Interviewer: The target is a DsrE family protein, and the antibody Fv covers a patch of helices and loops where charged and hydrophobic side chains mingle.

The target sequence is: MKQLIILVTTLNMENLVAITDIFDGARAASDDYHVEIILTGESGIIATLQAAENGLDVKLMYSIYESMRTAKSSGVKINICERSIEWCNLNNNKLIPEIDSIVSSQYIMERSTPDTYVVYL

The starting Fv is: VH: QVQLVQSGAEVKKPGASVKVSCKASGYTSLLYSLNWMRQAPGQGLEWMGWILLGNGRSTYADKFQGRVTFTLDTSISTAYMELSRLRSDDTAVYYCARTGSGGKNKLNYIEIWGQGTLVTVSS VL: DVVMTQSPLSLPVTLGQPASISCRSSQSLVFLPDDNLLHWYLQKPGQSPQLLIYLASNRASGVPDRFSGSGSGTDFTLKISRVEAEDVGVYYCMQELFPPDTFGQGTKLEIK

The predicted pose of the binder on its target:
Amino acid sequence: MKQLIILVTTLNMENLVAITDIFDGARAASDDYHVEIILTGESGIIATLQAAENGLDVKLMYSIYESMRTAKSSGVKINICERSIEWCNLNNNKLIPEIDSIVSSQYIMERSTPDTYVVYL
Amino acid sequence: QVQLVQSGAEVKKPGASVKVSCKASGYTSLLYSLNWMRQAPGQGLEWMGWILLGNGRSTYADKFQGRVTFTLDTSISTAYMELSRLRSDDTAVYYCARTGSGGKNKLNYIEIWGQGTLVTVSS
Amino acid sequence: DVVMTQSPLSLPVTLGQPASISCRSSQSLVFLPDDNLLHWYLQKPGQSPQLLIYLASNRASGVPDRFSGSGSGTDFTLKISRVEAEDVGVYYCMQELFPPDTFGQGTKLEIK
Repeated sequence: MKQLIILVTTLNMENLVAITDIFDGARAASDDYHVEIILTGESGIIATLQAAENGLDVKLMYSIYESMRTAKSSGVKINICERSIEWCNLNNNKLIPEIDSIVSSQYIMERSTPDTYVVYL
Repeated sequence: QVQLVQSGAEVKKPGASVKVSCKASGYTSLLYSLNWMRQAPGQGLEWMGWILLGNGRSTYADKFQGRVTFTLDTSISTAYMELSRLRSDDTAVYYCARTGSGGKNKLNYIEIWGQGTLVTVSS
Repeated sequence: DVVMTQSPLSLPVTLGQPASISCRSSQSLVFLPDDNLLHWYLQKPGQSPQLLIYLASNRASGVPDRFSGSGSGTDFTLKISRVEAEDVGVYYCMQELFPPDTFGQGTKLEIK
């Protein structure tokens, strides 16, 4: 089964709701791929319980976490880039448990093998 | 400031449907949810569900599941709540309410309410 | 469903005197380390509800300093330090942590 890496690169606070569609799509793709999502840029804000510090709607937060957990239950891996943590000024010790690991740019490059599709979203 | 303006009062017969509109004026973000509540005469507030403004996903309270539908027409900044198979105990004032843009570093919570729409169901 | 229990349900108060309203939830309302998803609303006669206090203790914009909220977990209190005529109406607590969102029964504040 081929690998699919989804790099979340274009989301910001104004369009963050689209991340639920990305999680739902990753869940669906897990039928055919080993799926890994890597949060980059402002999308990393969802990775901490302190996300409220950025004025997110409670119902939106609830919806994001439910879609995230559903995707993980299907085997989707959810990682966050070191740069996203720095960009969002997150506390590394308070990341939500749904985040599987913190990864570097080197990790992403090393995962780019012939059997790996990389999608930028 | 954002204001929510609802459609006018309606009188319906049992078995009919009603569709209440809620139009947002001013700037609104796709990050907000819109909630629907109702209040029967002389009674307290009852939550019916919400719709996410960014993707249109809805959640309905179990009591209304199968009878209520929330929709959006983003081209005119208007949300709708449709309640079918009306009964006399559906007589109530119906409210739409959106999260506000709370203080910096705080979750956004239900703050901005429409003026309410009286729906009367009588034979 | 989370049950929200308010006390008292009827609250006659003399102008200028303090008032206190209790709200108890059947489950803890703590979502983030320090955030309680418990809000207080006032519905004045003939009006839609208006937000007074959000996240248990924060005054909404334009709400006078005589209103304060406190509590954590399952027990919450709204206090009015000096009741004014414009404070008449029904006060509701509401939880937003566990769908369906649920309201207390309401406390009707009246001037005696």

How should we read what follows?

Designer: All structures and binding effects here are computed estimates that await experimental confirmation. Binder residues carry VH or VL, and unprefixed ones are the target's. Numbering is sequential along each chain, without an antibody scheme. Each step modifies the incumbent, the best design so far.

Interviewer: What comes of VH T99->S with VH N108->T, both in CDR-H3?

Designer: The pair ranks higher and becomes the incumbent. The smaller serine keeps the hydrogen bond to D57 but stops packing against it. At VH 108, the hydrogen bond moves from the backbone of G55 to that of V58, and packing shifts from G55 and L56 to L56 and D57. Nearby, VH K106 gains a backbone hydrogen bond to G55. The loops may fit together better, though neither substitution can be credited alone.

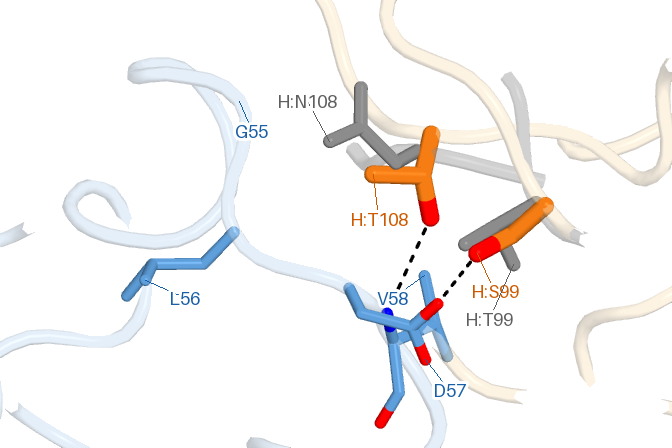
VH T99->S and VH N108->T, with old side chains gray, new ones orange, and target residues G55, L56, D57 and V58 blue. Here and below, any dashes link polar atoms that lie close in one sampled model; a bond that most other predictions lack is treated as absent in the text.

Interviewer: And VH L52->Q, in CDR-H2?

Designer: It is predicted to be severely damaging. Leucine rests against K59 and L60, while glutamine has no reliable placement. A polar amide probably substitutes poorly for that hydrocarbon contact.

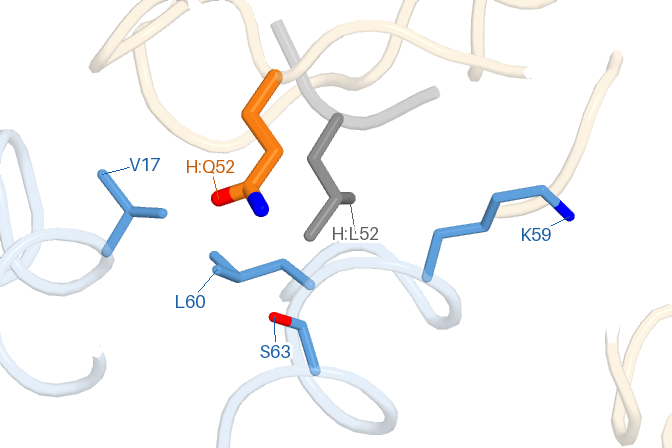
VH L52->Q beside target V17, K59, L60 and S63.

Interviewer: How does VH N105->L fare in CDR-H3?

Designer: It ranks far lower. Asparagine makes a backbone-to-backbone hydrogen bond with E53, and the leucine's position is uncertain. Leucine has the same backbone groups, so the contact alone doesn't explain this. Asparagine may favor a loop shape that presents them.

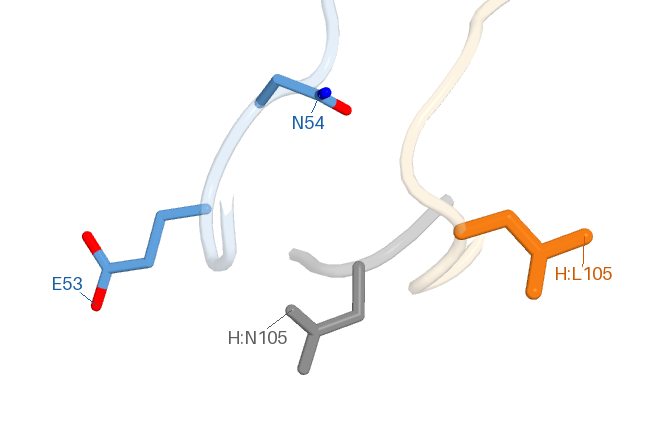
VH N105->L with target E53 and N54.

Interviewer: What about VH W50->D in CDR-H2, together with VH K106->H in CDR-H3?

Designer: Predicted binding is much weaker. The tryptophan lies against K59, and the backbone of VH K106 hydrogen-bonds with E53 and G55. Neither replacement can be placed with confidence. Losing the broad aromatic surface is a plausible cause, but the two effects can't be separated.

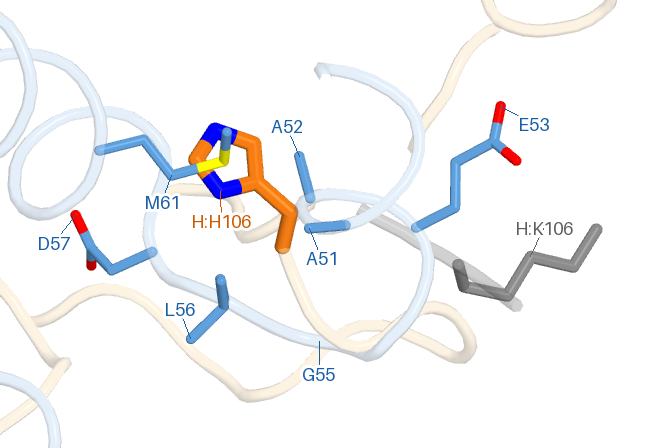
VH K106->H overlaid on the incumbent's pose, near target E53, G55 and D57.

Interviewer: Suppose VH N105->V is paired with VL P33->K, in CDR-L1?

Designer: That ranks far below the incumbent, with both new residues poorly defined. The proline has no consistent target contact, and the backbone bond from VH 105 to E53 is now in doubt. Valine, like leucine, may disfavor asparagine's loop shape, although removing a rigid proline could also matter.

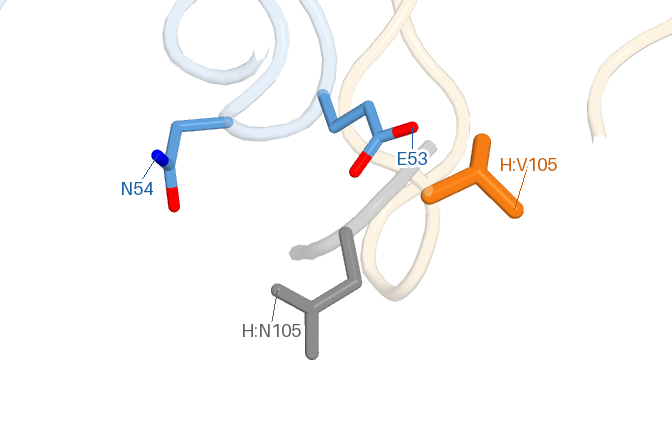
VH N105->V overlaid on the incumbent's pose, beside target E53 and N54.

Interviewer: What does VH S33->I do in CDR-H1?

Designer: Heavy damage is predicted. Serine hydrogen-bonds to D57 through both backbone and side chain, and it touches K59. Isoleucine, which has no dependable pose, lacks the hydroxyl and may be too bulky here.

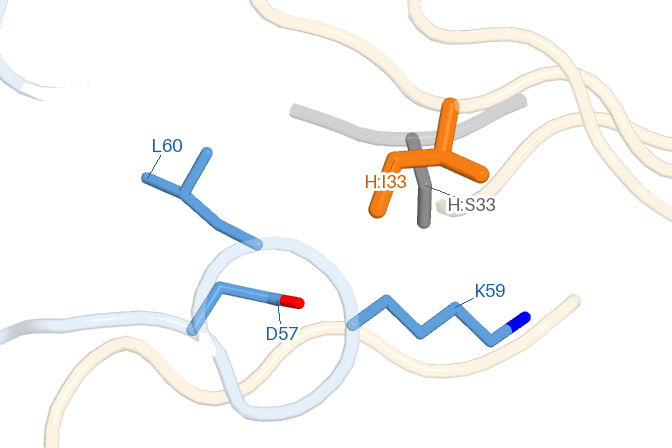
VH S33->I among target D57, K59 and L60.

Interviewer: And VH S101->N, in CDR-H3?

Designer: It is predicted to be tolerated, ranking about level, so the incumbent stays. Either residue only grazes G55, which may leave little to gain or lose.

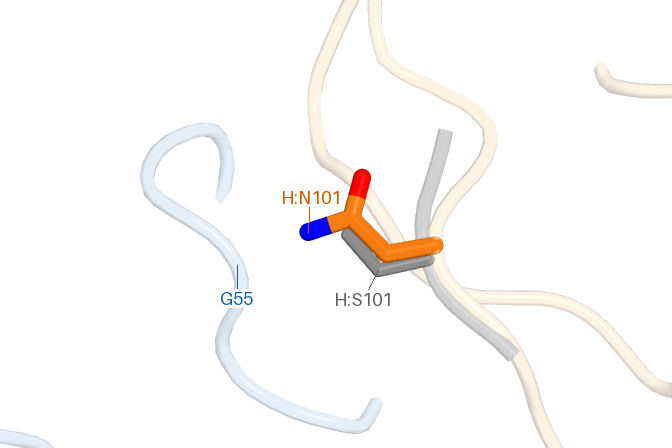
VH S101->N next to target G55.

Interviewer: Where does VL P99->L, in CDR-L3, rank?

Designer: Far lower. Proline sits against Y62, whereas leucine's placement is unresolved. Proline rings pack well on aromatics and restrain the backbone, and either property could be needed.

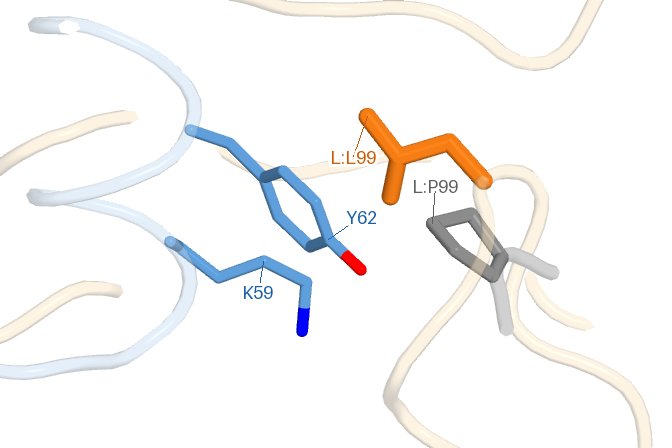
VL P99->L with target K59 and Y62.

Interviewer: What happens with VL L32->Q, in CDR-L1?

Designer: The variant is predicted to bind more weakly. Glutamine still meets L49, but VH K106 loses its backbone bond to G55. A polar side chain is probably a poorer partner for the target's leucine, even when contact persists.

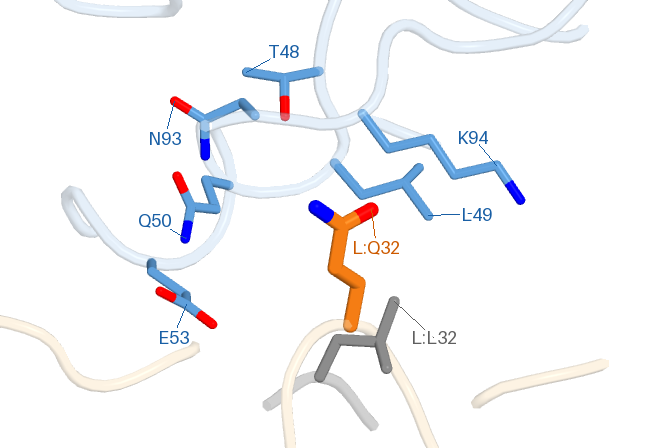
VL L32->Q near target L49, Q50 and E53.

Interviewer: How about VH N55->W in CDR-H2 plus VH G103->N in CDR-H3?

Designer: Together they rank lower. VH N55 touches V17 and hydrogen-bonds to T20, while the glycine skims E53 and G55. Where the replacements sit is unclear. Both add bulk, so either might crowd the interface.

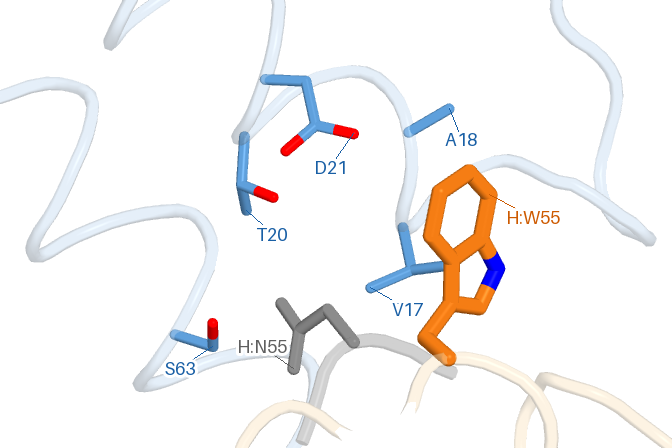
VH N55->W near target V17, T20 and D21.

Interviewer: And VL F31->L, in CDR-L1?

Designer: It is predicted to be advantageous and is carried forward. Phenylalanine packs against A52, whereas leucine only brushes L49. Meanwhile VL L37 recovers a contact with V58 that disappears in the first step. The smaller side chain may let its neighbors settle closer.

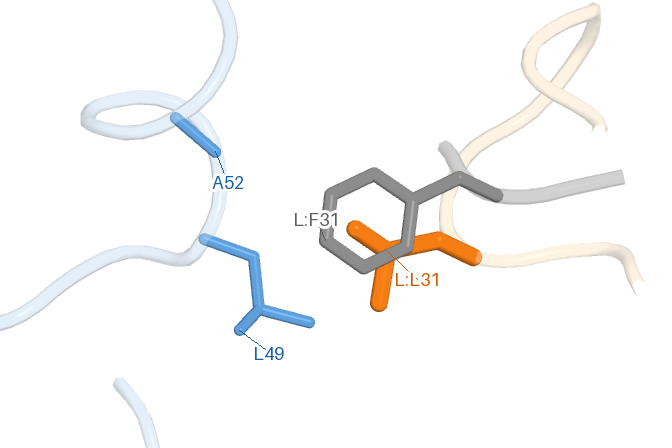
VL F31->L beside target L49 and A52.

Interviewer: What is the effect of VH R57->K, in CDR-H2?

Designer: The ranking is essentially unchanged, and arginine stays. Lysine preserves the salt bridges to D21 and D24 but gives up the hydrogen bond and packing with T20, and VL L32 loses touch with Q50. Positive charge seems to be the more relevant feature here.

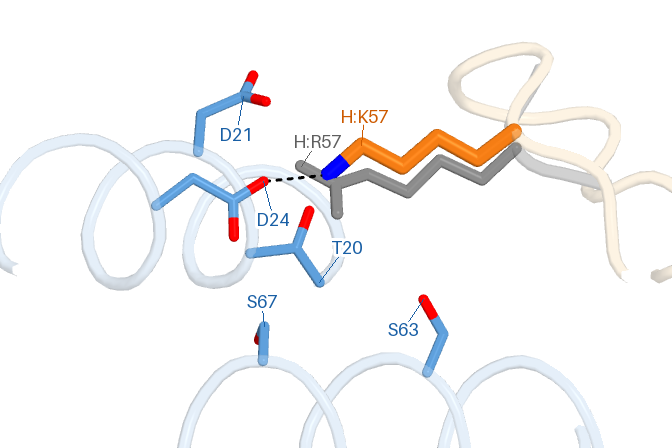
VH R57->K with target T20, D21 and D24.

Interviewer: How does VL L97->R fare in CDR-L3?

Designer: Tighter binding is predicted, making this the incumbent. Both residues hydrogen-bond to Y62 through their backbone. Elsewhere, VL E96 adds its own backbone bond to Y62 and VL L31 reaches M61, while VH N55 leaves V17. Arginine makes no new contact itself, so the benefit may be indirect.

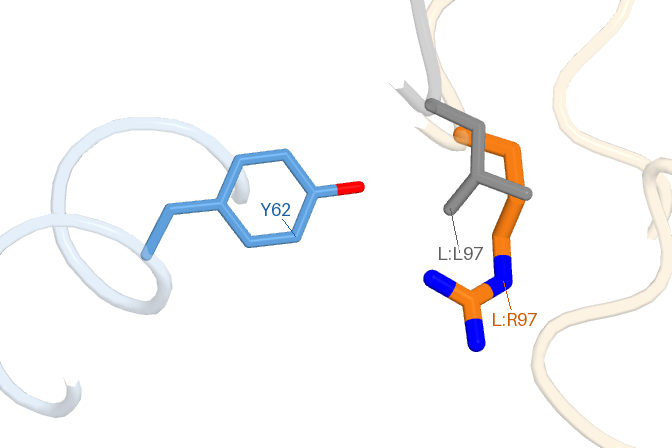
VL L97->R beside target Y62.

Interviewer: What about VL L32->V, in CDR-L1?

Designer: It ranks about the same, so leucine is retained. Leucine now contacts L49, Q50 and E53. Valine misses Q50, and VL E96 stops packing against K59. Taken with the glutamine result, this suggests that hydrophobic character matters more than reach.

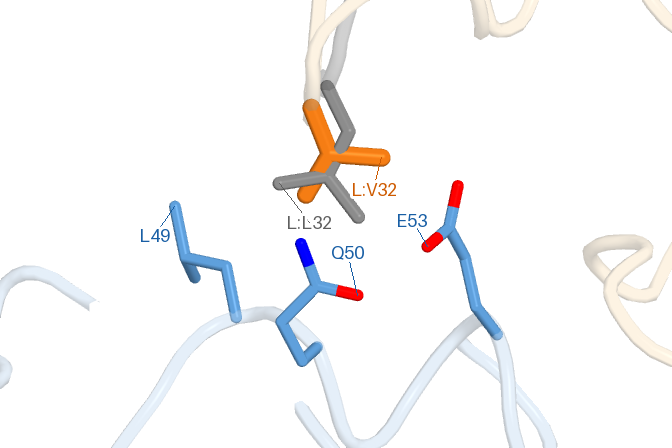
VL L32->V with target L49, Q50 and E53.

Interviewer: And VH L107->I, in CDR-H3?

Designer: This ranks higher and is kept. Both isomers lie against A52 and E53. VH K106 gains packing with N54, while VL L31 loses M61. Branching nearer the backbone may adjust the loop favorably, though the contacts don't settle the reason.

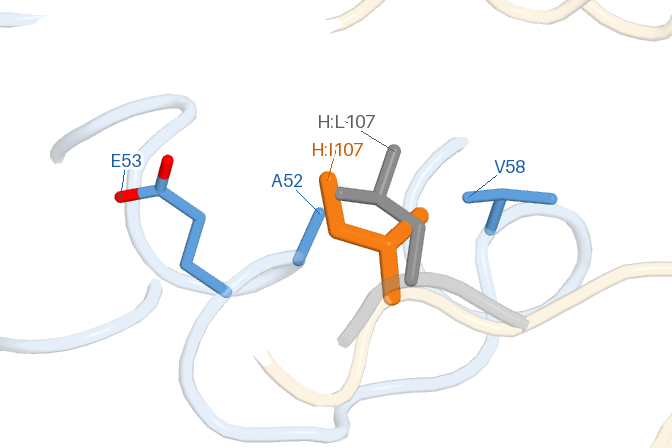
VH L107->I near target A52, E53 and V58.

Interviewer: What comes of VH W50->K in CDR-H2, together with VL F98->L in CDR-L3?

Designer: The pair is predicted to bind far more weakly, so the incumbent stays. The tryptophan now rests against both K59 and Y62, while the phenylalanine only grazes Y62. Neither replacement has a well-defined position. Lysine could repel K59, but the variant with aspartate here also ranks far lower, so the lost aromatic ring is a likelier common cause than charge. Both variants carry a second substitution, which leaves that unproven.

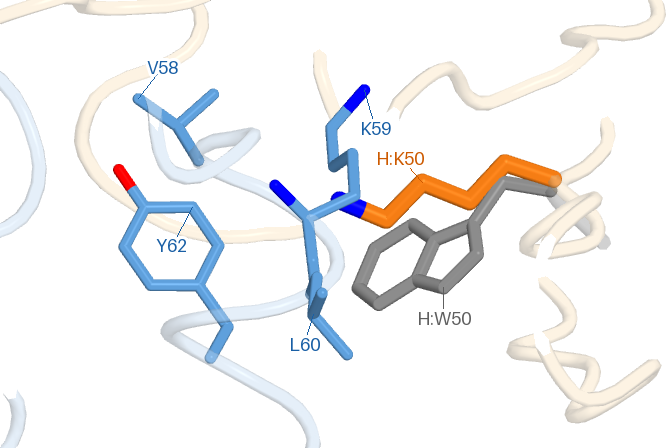
VH W50->K overlaid on the incumbent's pose, near target V58, K59, L60 and Y62.

Interviewer: Which design is best overall?

Designer: The one combining VH T99->S, VH L107->I, VH N108->T, VL F31->L and VL L97->R. It ranks far higher than the start, and its interface is predicted with confidence.

Its sequence is: VH: QVQLVQSGAEVKKPGASVKVSCKASGYTSLLYSLNWMRQAPGQGLEWMGWILLGNGRSTYADKFQGRVTFTLDTSISTAYMELSRLRSDDTAVYYCARSGSGGKNKITYIEIWGQGTLVTVSS VL: DVVMTQSPLSLPVTLGQPASISCRSSQSLVLLPDDNLLHWYLQKPGQSPQLLIYLASNRASGVPDRFSGSGSGTDFTLKISRVEAEDVGVYYCMQERFPPDTFGQGTKLEIK

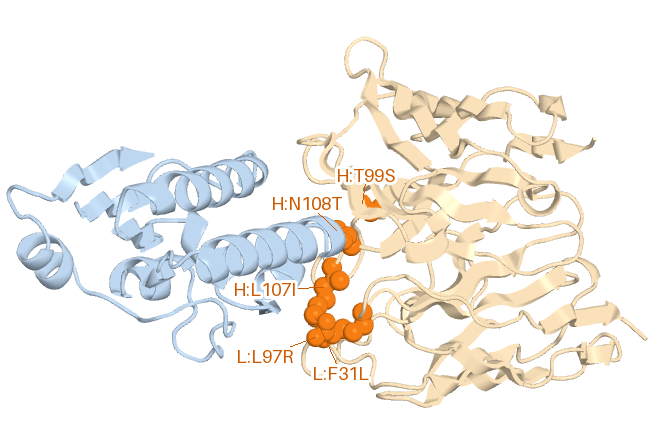
The whole final complex, with the target pale blue, the binder pale orange and side chains that differ from the start as orange spheres.

Interviewer: So what does this target want from a binder?

Designer: The predictions favor small polar side chains around D57 and V58, as in VH S33, VH S99 and VH T108. K59 takes salt bridges from VL E96 and VL D101, a hydrogen bond from VH N35, and hydrophobic packing from VH W50 and VH L52. Y62 meets VL P99, VH W50 and the CDR-L3 backbone. A positive residue at VH 57 suits D21 and D24, while aliphatic residues at VL 31, VL 32 and VH 107 suit the helix from L49 to E53.

The predictions disfavor glutamine in place of VH L52 or VL L32, and aliphatic replacements for VH S33, VH N105 or VL P99. Keeping VH W50 and VH N55 also looks prudent, though that evidence comes only from paired substitutions.